Q: What surface of the target does this binder cover?

A: The target is a STAS domain-containing protein from Streptomyces. The covered patch combines loops, where aspartates sit among hydrophobic side chains, with a neighbouring helical surface. A 70-residue minibinder lays its first two helices across both.

Q: The target sequence is MEPVGPAHWAPAGEHRLLKDANGLLVAELRGDVDLATATGLRLWLDSLLRLDAPGHVVDLRPVAFIDSTGLSLLLRFRGRVLAAERGFALLCDAGQRRLLHAHGTLDVFEPTATLTEALVRAAAGGEPVRRGRPWTPAPPR

The starting binder is PTFWDRVGLKYIGAYERHYAQTGGRWDRDTLEEVLSHLQLGLSLAEKFRVKEPIIAKLKEYVEAVKRMLA

Computed backbone of the complex, before any changes:
């Protein structure tokens, strides 16, 4: 996992953008993600959609607190990622999982507990891969 | 403080920091978003029986923002 080059857009260096070997982008969030910080984070996340990537992971584990404003923002970002036909995964810890459950967003996010799981989830997204195991295009005729 | 007391305090703190940074000068769309934030924080605090001083502060801020919208 390597940092994306010297992108000056990252807000104050509090959040980090990382890229894995397959080109998946990992947005590592920090601090509070809430009413007071949402506007800057929204602009930064929107900027990630201008980058060419097969999928996105949002890593909440370094986040100290996330409120309903922060969760709505992540739901919006997820919707935009999926609309761009890219994969999405949310990575969070147990306390954050409790918050997701209380806010009624657990089933929508289906968060993962490890970076490996998140990367697998994000790599599989964009297409309805759940329809089964890897498949080949229809045989040539 | 319990996990949910901390959640309540964080909702209060997010409002207070946002207010301090903007002076409370918000357009109508922002006021509605701020109200929605506070109302959800209050709803969670009541649901999980957060300590009364925290609930009271959330109620106070809900009413303050409603007055700004009026």

What are the comparisons based on?

A: All the structures and binding effects here are predicted rather than measured. Each mutant is made from the working design, the best binder so far, and compared with it.

Q: What does alanine in place of the binder's Phe3 do? That ring, on helix 1, rests against the target's Arg98 and Leu99.

A: Predicted affinity falls, so Phe3 stays. Alanine makes no lasting contact, and the binder's Val7 also loses touch with target Leu99. A methyl group is probably too short to reach this helical surface.

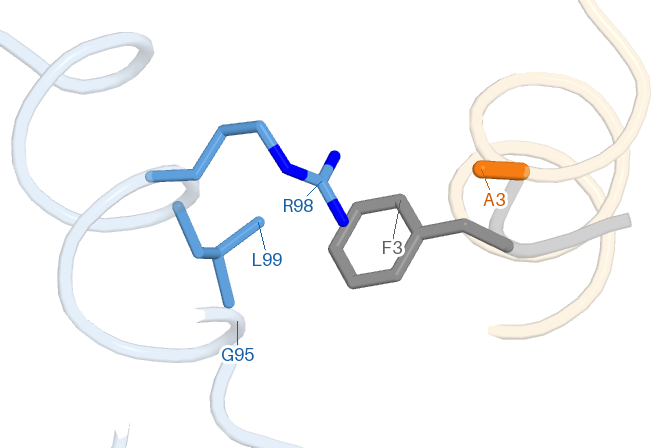
Alanine (orange) in place of Phe3 (gray), with target Gly95, Arg98 and Leu99 (blue). Dashes in these pictures mark polar contacts in a single prediction; the text counts only contacts that most of the models share.

Q: What about glutamine in place of Tyr11 with leucine in place of Glu33? Tyr11, on helix 1, lies against target Phe65, Asp67 and Ser68, hydrogen bonding to the Ser68 backbone and to His103. Glu33, on helix 2, only grazes target Leu35 and Thr69.

A: The modelled interaction gets much weaker, and neither change is kept. The binder has no reliable placement, so its new contacts are unknown. Losing the well-connected tyrosine is the likelier cause, though the pair leaves that open.

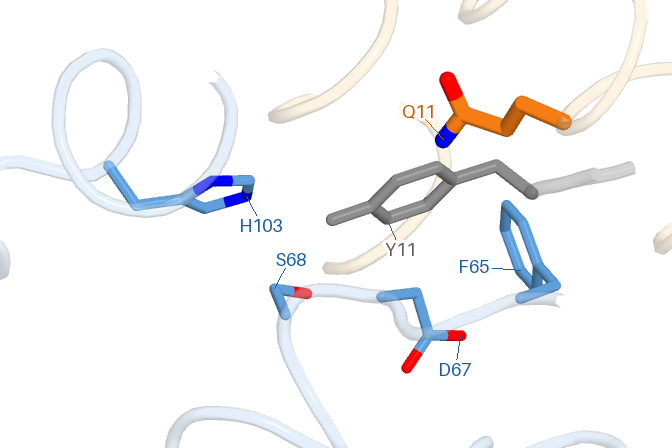
Glutamine in place of Tyr11, with target Phe65, Asp67, Ser68 and His103.

Q: And arginine in place of Tyr11 alone, at that same site?

A: It ranks far lower, with no trustworthy docking, and tyrosine stays. Arginine might seem a partner for target Asp67, but it probably cannot reproduce a flat ring that packs while holding a hydroxyl in position.

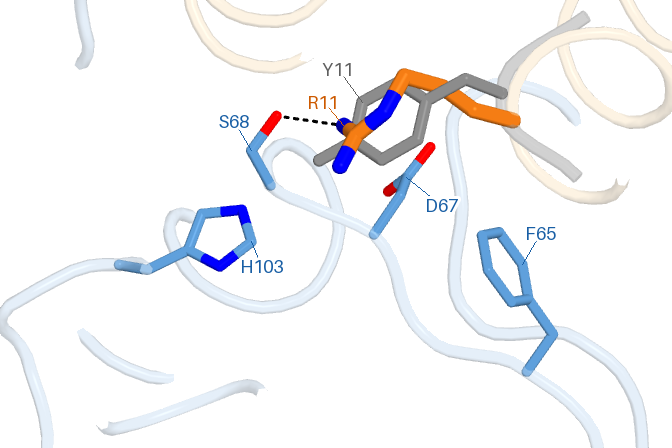
Arginine in place of Tyr11, with target Phe65, Asp67, Ser68 and His103.

Q: How does tryptophan in place of Phe3 fare with glutamine in place of Arg17? Phe3 covers target Arg98 and Leu99, while Arg17, further along helix 1, forms salt bridges with target Asp32 and Asp34.

A: The pair is expected to reduce affinity and is dropped. Tryptophan keeps both contacts, but glutamine trades the bridges for packing against target Ala36, and the binder's Leu44 loses target Ala102. Lost charge pairing is a plausible cause, although the larger ring could contribute.

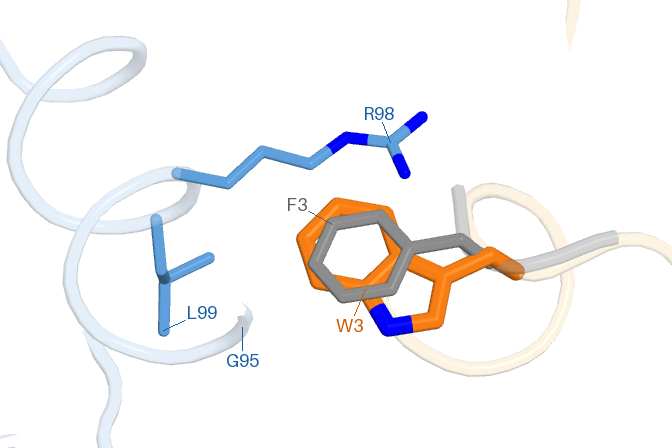
Tryptophan in place of Phe3, with target Gly95, Arg98 and Leu99.

Q: Take leucine in place of Ala14 and alanine in place of Leu40. Ala14, on helix 1, sits against target Asp34, and Leu40, on helix 2, against target Ser68 and His103. What follows?

A: Predicted affinity falls sharply, and both are set aside. No dependable arrangement emerges. Leucine may crowd the acidic loop, alanine may leave a hollow, or both.

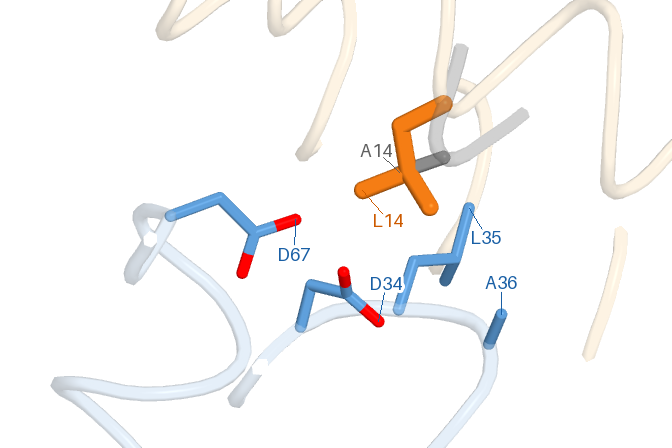
Leucine in place of Ala14, with target Asp34, Leu35, Ala36 and Asp67.

Q: What of lysine in place of Arg17 with aspartate in place of Leu44? Arg17 pairs with the two target aspartates, and Leu44, on helix 2, meets target Ala102 and His103.

A: This mutant ranks far lower and is discarded. Its position on the target is uncertain. Since lysine preserves the positive charge, suspicion falls more on aspartate, which would be costly to bury where leucine sits.

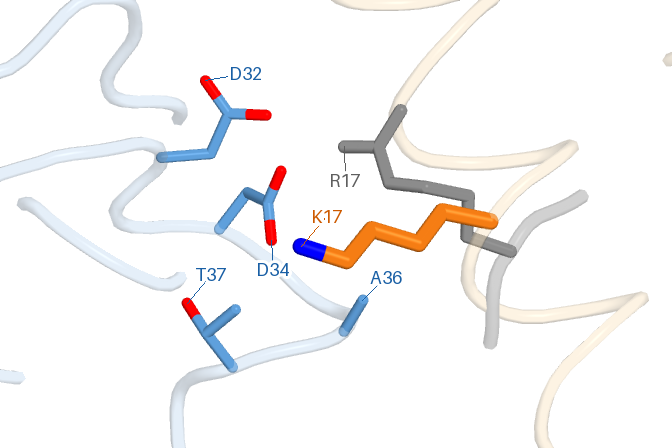
Lysine in place of Arg17, with target Asp32, Asp34 and Ala36.

Q: And arginine in place of Lys10 with phenylalanine in place of His18? On helix 1, Lys10 forms a salt bridge with target Asp32 and leans on Phe65, while His18 touches target Leu35 and Ala36.

A: The modelled interaction gets stronger, and this becomes the working design. Both new residues keep the old partners, and the binder's Gln21 gains a hydrogen bond to the backbone of target Ala36. Phenylalanine plausibly suits that nonpolar patch better than histidine, but this pair alone cannot assign the credit.

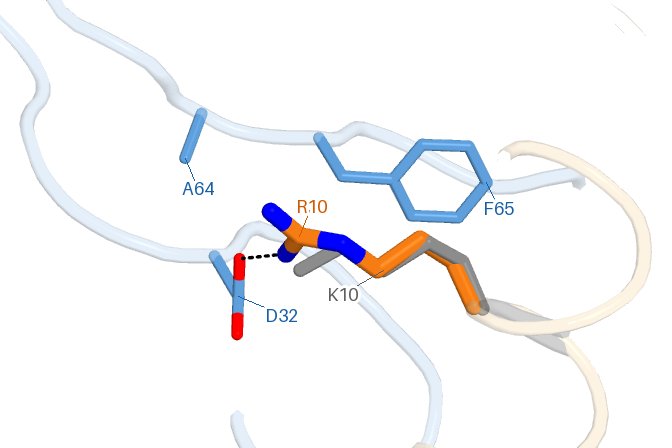
Arginine in place of Lys10, with target Asp32, Ala64 and Phe65.

Q: What about methionine in place of Phe3 with phenylalanine in place of Tyr15? Phe3 now touches target Gly95, Arg98 and Leu99, and Tyr15, on the same helix, just brushes target Leu35.

A: Predicted affinity is about level, so the working design stands. Methionine retains target Arg98 and Leu99, and the binder's Phe15 remains peripheral. A long, flexible hydrophobic chain seems able to stand in for the ring.

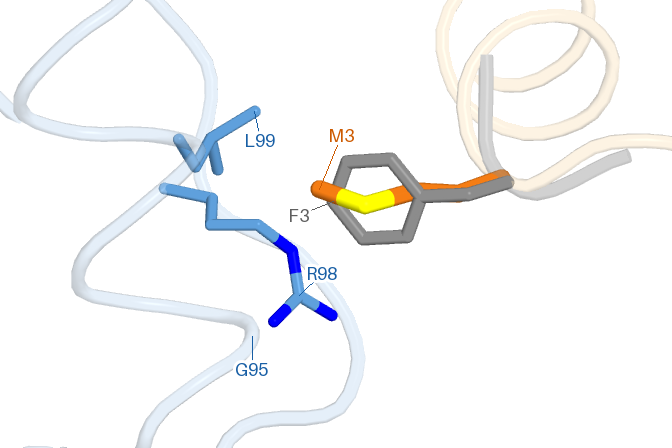
Methionine in place of Phe3, with target Gly95, Arg98 and Leu99.

Q: Suppose phenylalanine in place of Tyr15 comes with leucine in place of Phe48, a helix 2 residue resting on target Ala102?

A: The ranking hardly moves, and neither is adopted. Phe15 still skims target Leu35, and Leu48 scarcely reaches target Ala102. The binder's Phe3 loses target Leu99, and its Gln21 loses the hydrogen bond. Those losses bring no clear penalty, which the contacts do not explain.

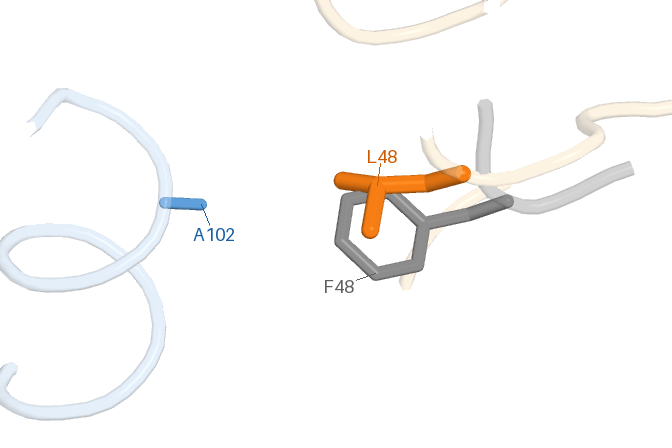
Leucine in place of Phe48, with target Ala102.

Q: What does valine in place of Leu40 do by itself, where leucine contacts target Ser68 and His103?

A: It is expected to enhance affinity, and Val40 joins the working design. Valine keeps target Ser68 but gives up His103, so added contact is not the explanation. Perhaps the shorter chain fits more comfortably where the binder's Tyr11 engages the same two residues.

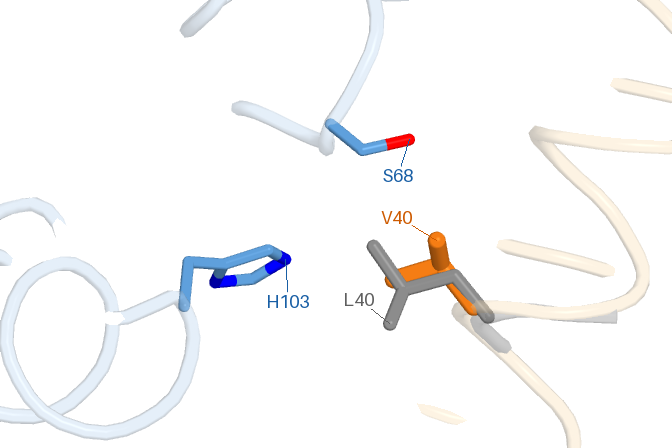
Valine in place of Leu40, with target Ser68 and His103.

Q: How about isoleucine in place of Phe3 with tyrosine in place of Arg17? Phe3 lies on target Gly95, Arg98 and Leu99, and Arg17 bridges target Asp32 and Asp34.

A: That mutant ranks lower and is left behind. Isoleucine only grazes target Arg98, tyrosine meets target Ala36 without either salt bridge, and the binder's Trp4 loses a contact with target Leu99. Both ends of the helix appear to loosen, so either change could be responsible.

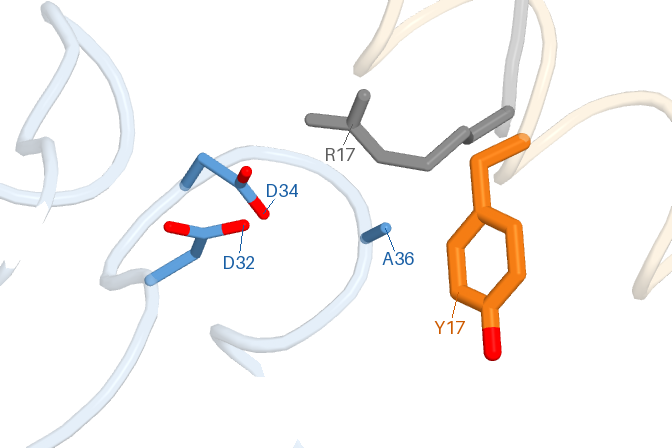
Tyrosine in place of Arg17, with target Asp32, Asp34 and Ala36.

Q: What happens on going back to lysine in place of Arg10, which engages target Asp32 and Phe65?

A: The modelled interaction is essentially unchanged, and Arg10 stays. Lysine makes the same salt bridge and packing contact. Either positive residue seems to serve, which points to the binder's Phe18 as the likelier source of the earlier paired gain.

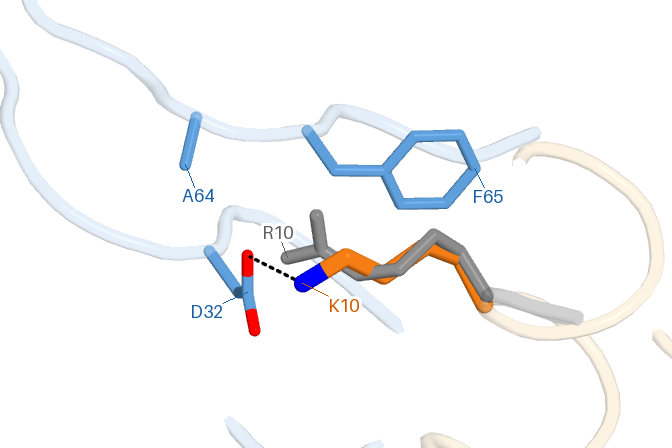
Lysine in place of Arg10, with target Asp32, Ala64 and Phe65.

Q: And arginine in place of Tyr11 with tyrosine in place of Arg17? Tyr11 still contacts target Phe65, Asp67, Ser68 and His103, and Arg17 holds its two salt bridges.

A: Predicted affinity falls steeply, leaving the working design as it is. The binder cannot be placed with confidence. This echoes the result for Arg11 alone, so losing Tyr11 may be explanation enough.

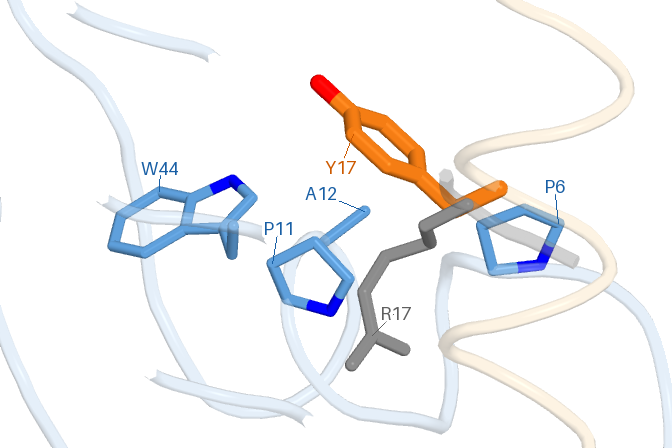
Tyrosine in place of Arg17, with the old binder overlaid on the new pose and target Pro6, Pro11, Ala12 and Trp44 drawn.

Q: What about alanine in place of Val7 with asparagine in place of His37? Val7, on helix 1, touches target Phe65 and Leu99. His37, on helix 2, lies against target Leu35 and Asp67 and hydrogen bonds to the latter.

A: Predicted affinity rises, and both enter the working design. Alanine keeps only target Phe65. Asparagine stays against target Leu35 and hydrogen bonds to Asp67, Ser68 and Thr69. Its compact amide, both donor and acceptor, probably suits this polar cluster, though alanine's share is not separated out.

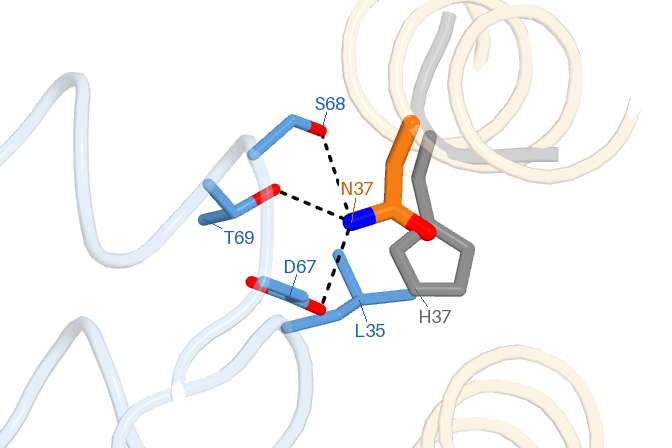
Asparagine in place of His37, with target Leu35, Asp67, Ser68 and Thr69.

Q: Consider alanine in place of Phe18 with phenylalanine in place of Asn37. Phe18 covers target Leu35 and Ala36, and Asn37 makes those hydrogen bonds. How does it compare?

A: It is expected to reduce affinity greatly and is not kept. Alanine still touches both target residues, while phenylalanine sits against target Leu35 and Asp67 with no hydrogen bonds. Covering an aspartate without offering a polar partner is probably costly, and alanine offers less hydrophobic surface.

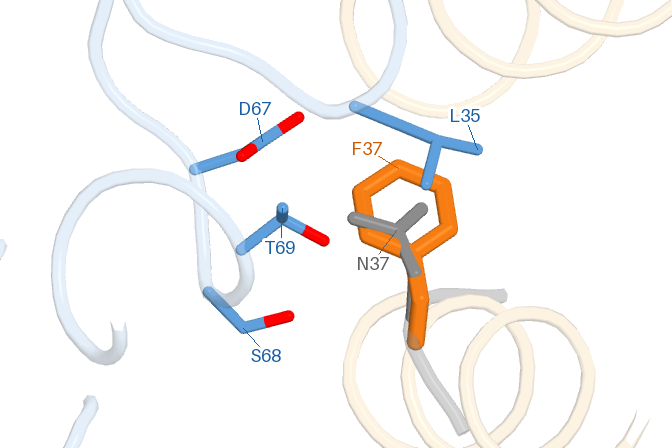
Phenylalanine in place of Asn37, with target Leu35, Asp67, Ser68 and Thr69.

Q: And methionine in place of Arg10 with phenylalanine in place of Arg17? Arg10 engages target Asp32 and Phe65, whereas Arg17 by now only brushes target Ala36.

A: The modelled interaction becomes far weaker, so both arginines stay. No convincing bound arrangement appears. Removing two positive charges near the acidic loop, including the remaining partner of target Asp32, is a likely reason.

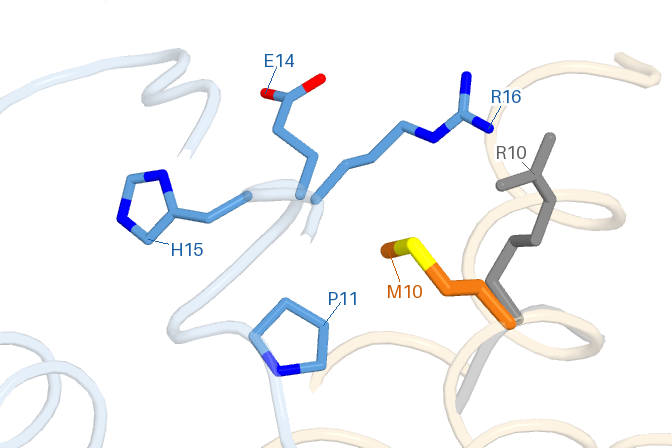
Methionine in place of Arg10, with the old binder overlaid on the new pose and target Pro11, Glu14, His15 and Arg16 drawn.

Q: What does isoleucine in place of Val62 do? It sits on helix 3, with no persistent target contact.

A: The mutant ranks about the same, and valine is retained. Isoleucine makes no regular contact either, as might be expected of a conservative change away from the interface.

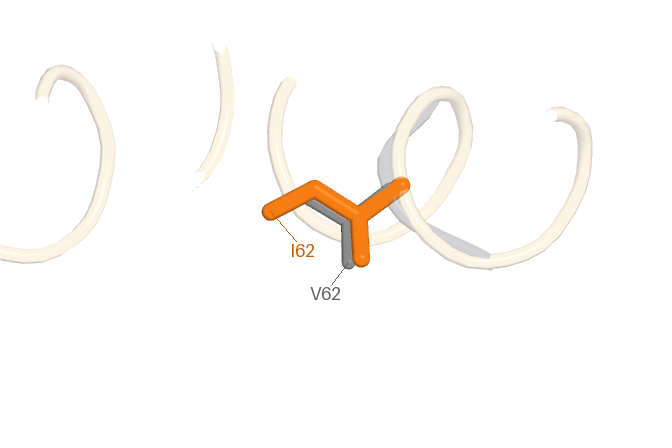
Isoleucine in place of Val62, with no target residue near enough to draw.

Q: What about serine in place of Phe3 with asparagine in place of Tyr11? Phe3 covers target Gly95, Arg98 and Leu99, and Tyr11 meets target Phe65, Asp67, Ser68 and His103.

A: Predicted affinity falls a long way, and neither is carried forward. The docking is too uncertain to read contacts from. Short polar chains presumably cannot fill the space left by the two rings.

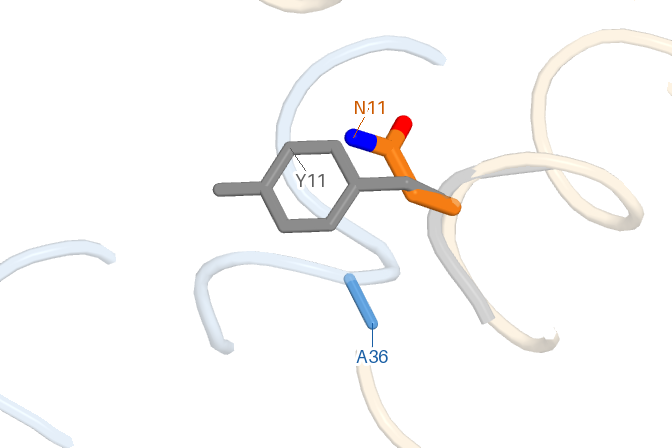
Asparagine in place of Tyr11, with the old binder overlaid on the new pose and target Ala36 drawn.

Q: Which design ranks highest overall?

A: The one carrying Ala7, Arg10, Phe18, Asn37 and Val40. It ranks far higher than the start, and its interface is predicted with confidence. Its sequence is PTFWDRAGLRYIGAYERFYAQTGGRWDRDTLEEVLSNLQVGLSLAEKFRVKEPIIAKLKEYVEAVKRMLA

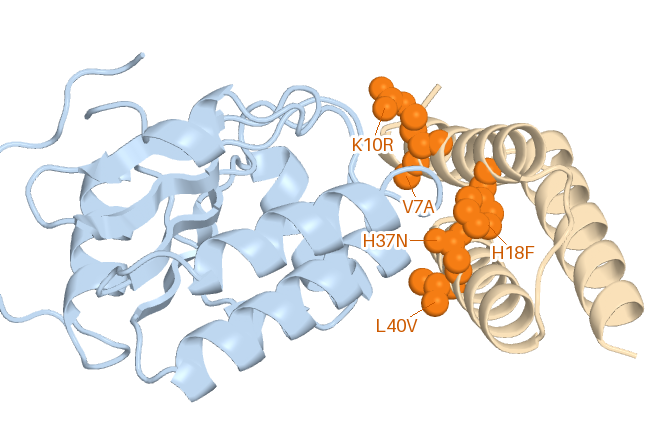
The final complex, with the target pale blue, the binder pale orange and side chains that differ from the start as orange spheres.

Q: So what does this target want from a binder?

A: At the centre, the predictions favor the binder's Tyr11, packing against target Phe65 and hydrogen bonding to Ser68 and His103. Nearby they favor compact residues: valine at binder position 40, and asparagine at 37 facing target Asp67, Ser68 and Thr69, accompanied by alanine at 7.

On the flanks, they favor phenylalanine or methionine at binder position 3 against target Arg98 and Leu99, probably phenylalanine at 18 over target Leu35 and Ala36, and arginine or lysine at 10 for target Asp32.

They argue most directly against losing Tyr11 or cutting position 3 down to alanine. From paired changes, and so less certainly, they also discourage bulk at binder position 14, phenylalanine at 37, a negative charge at 44, and stripping the positive charges that face the target's acidic loop.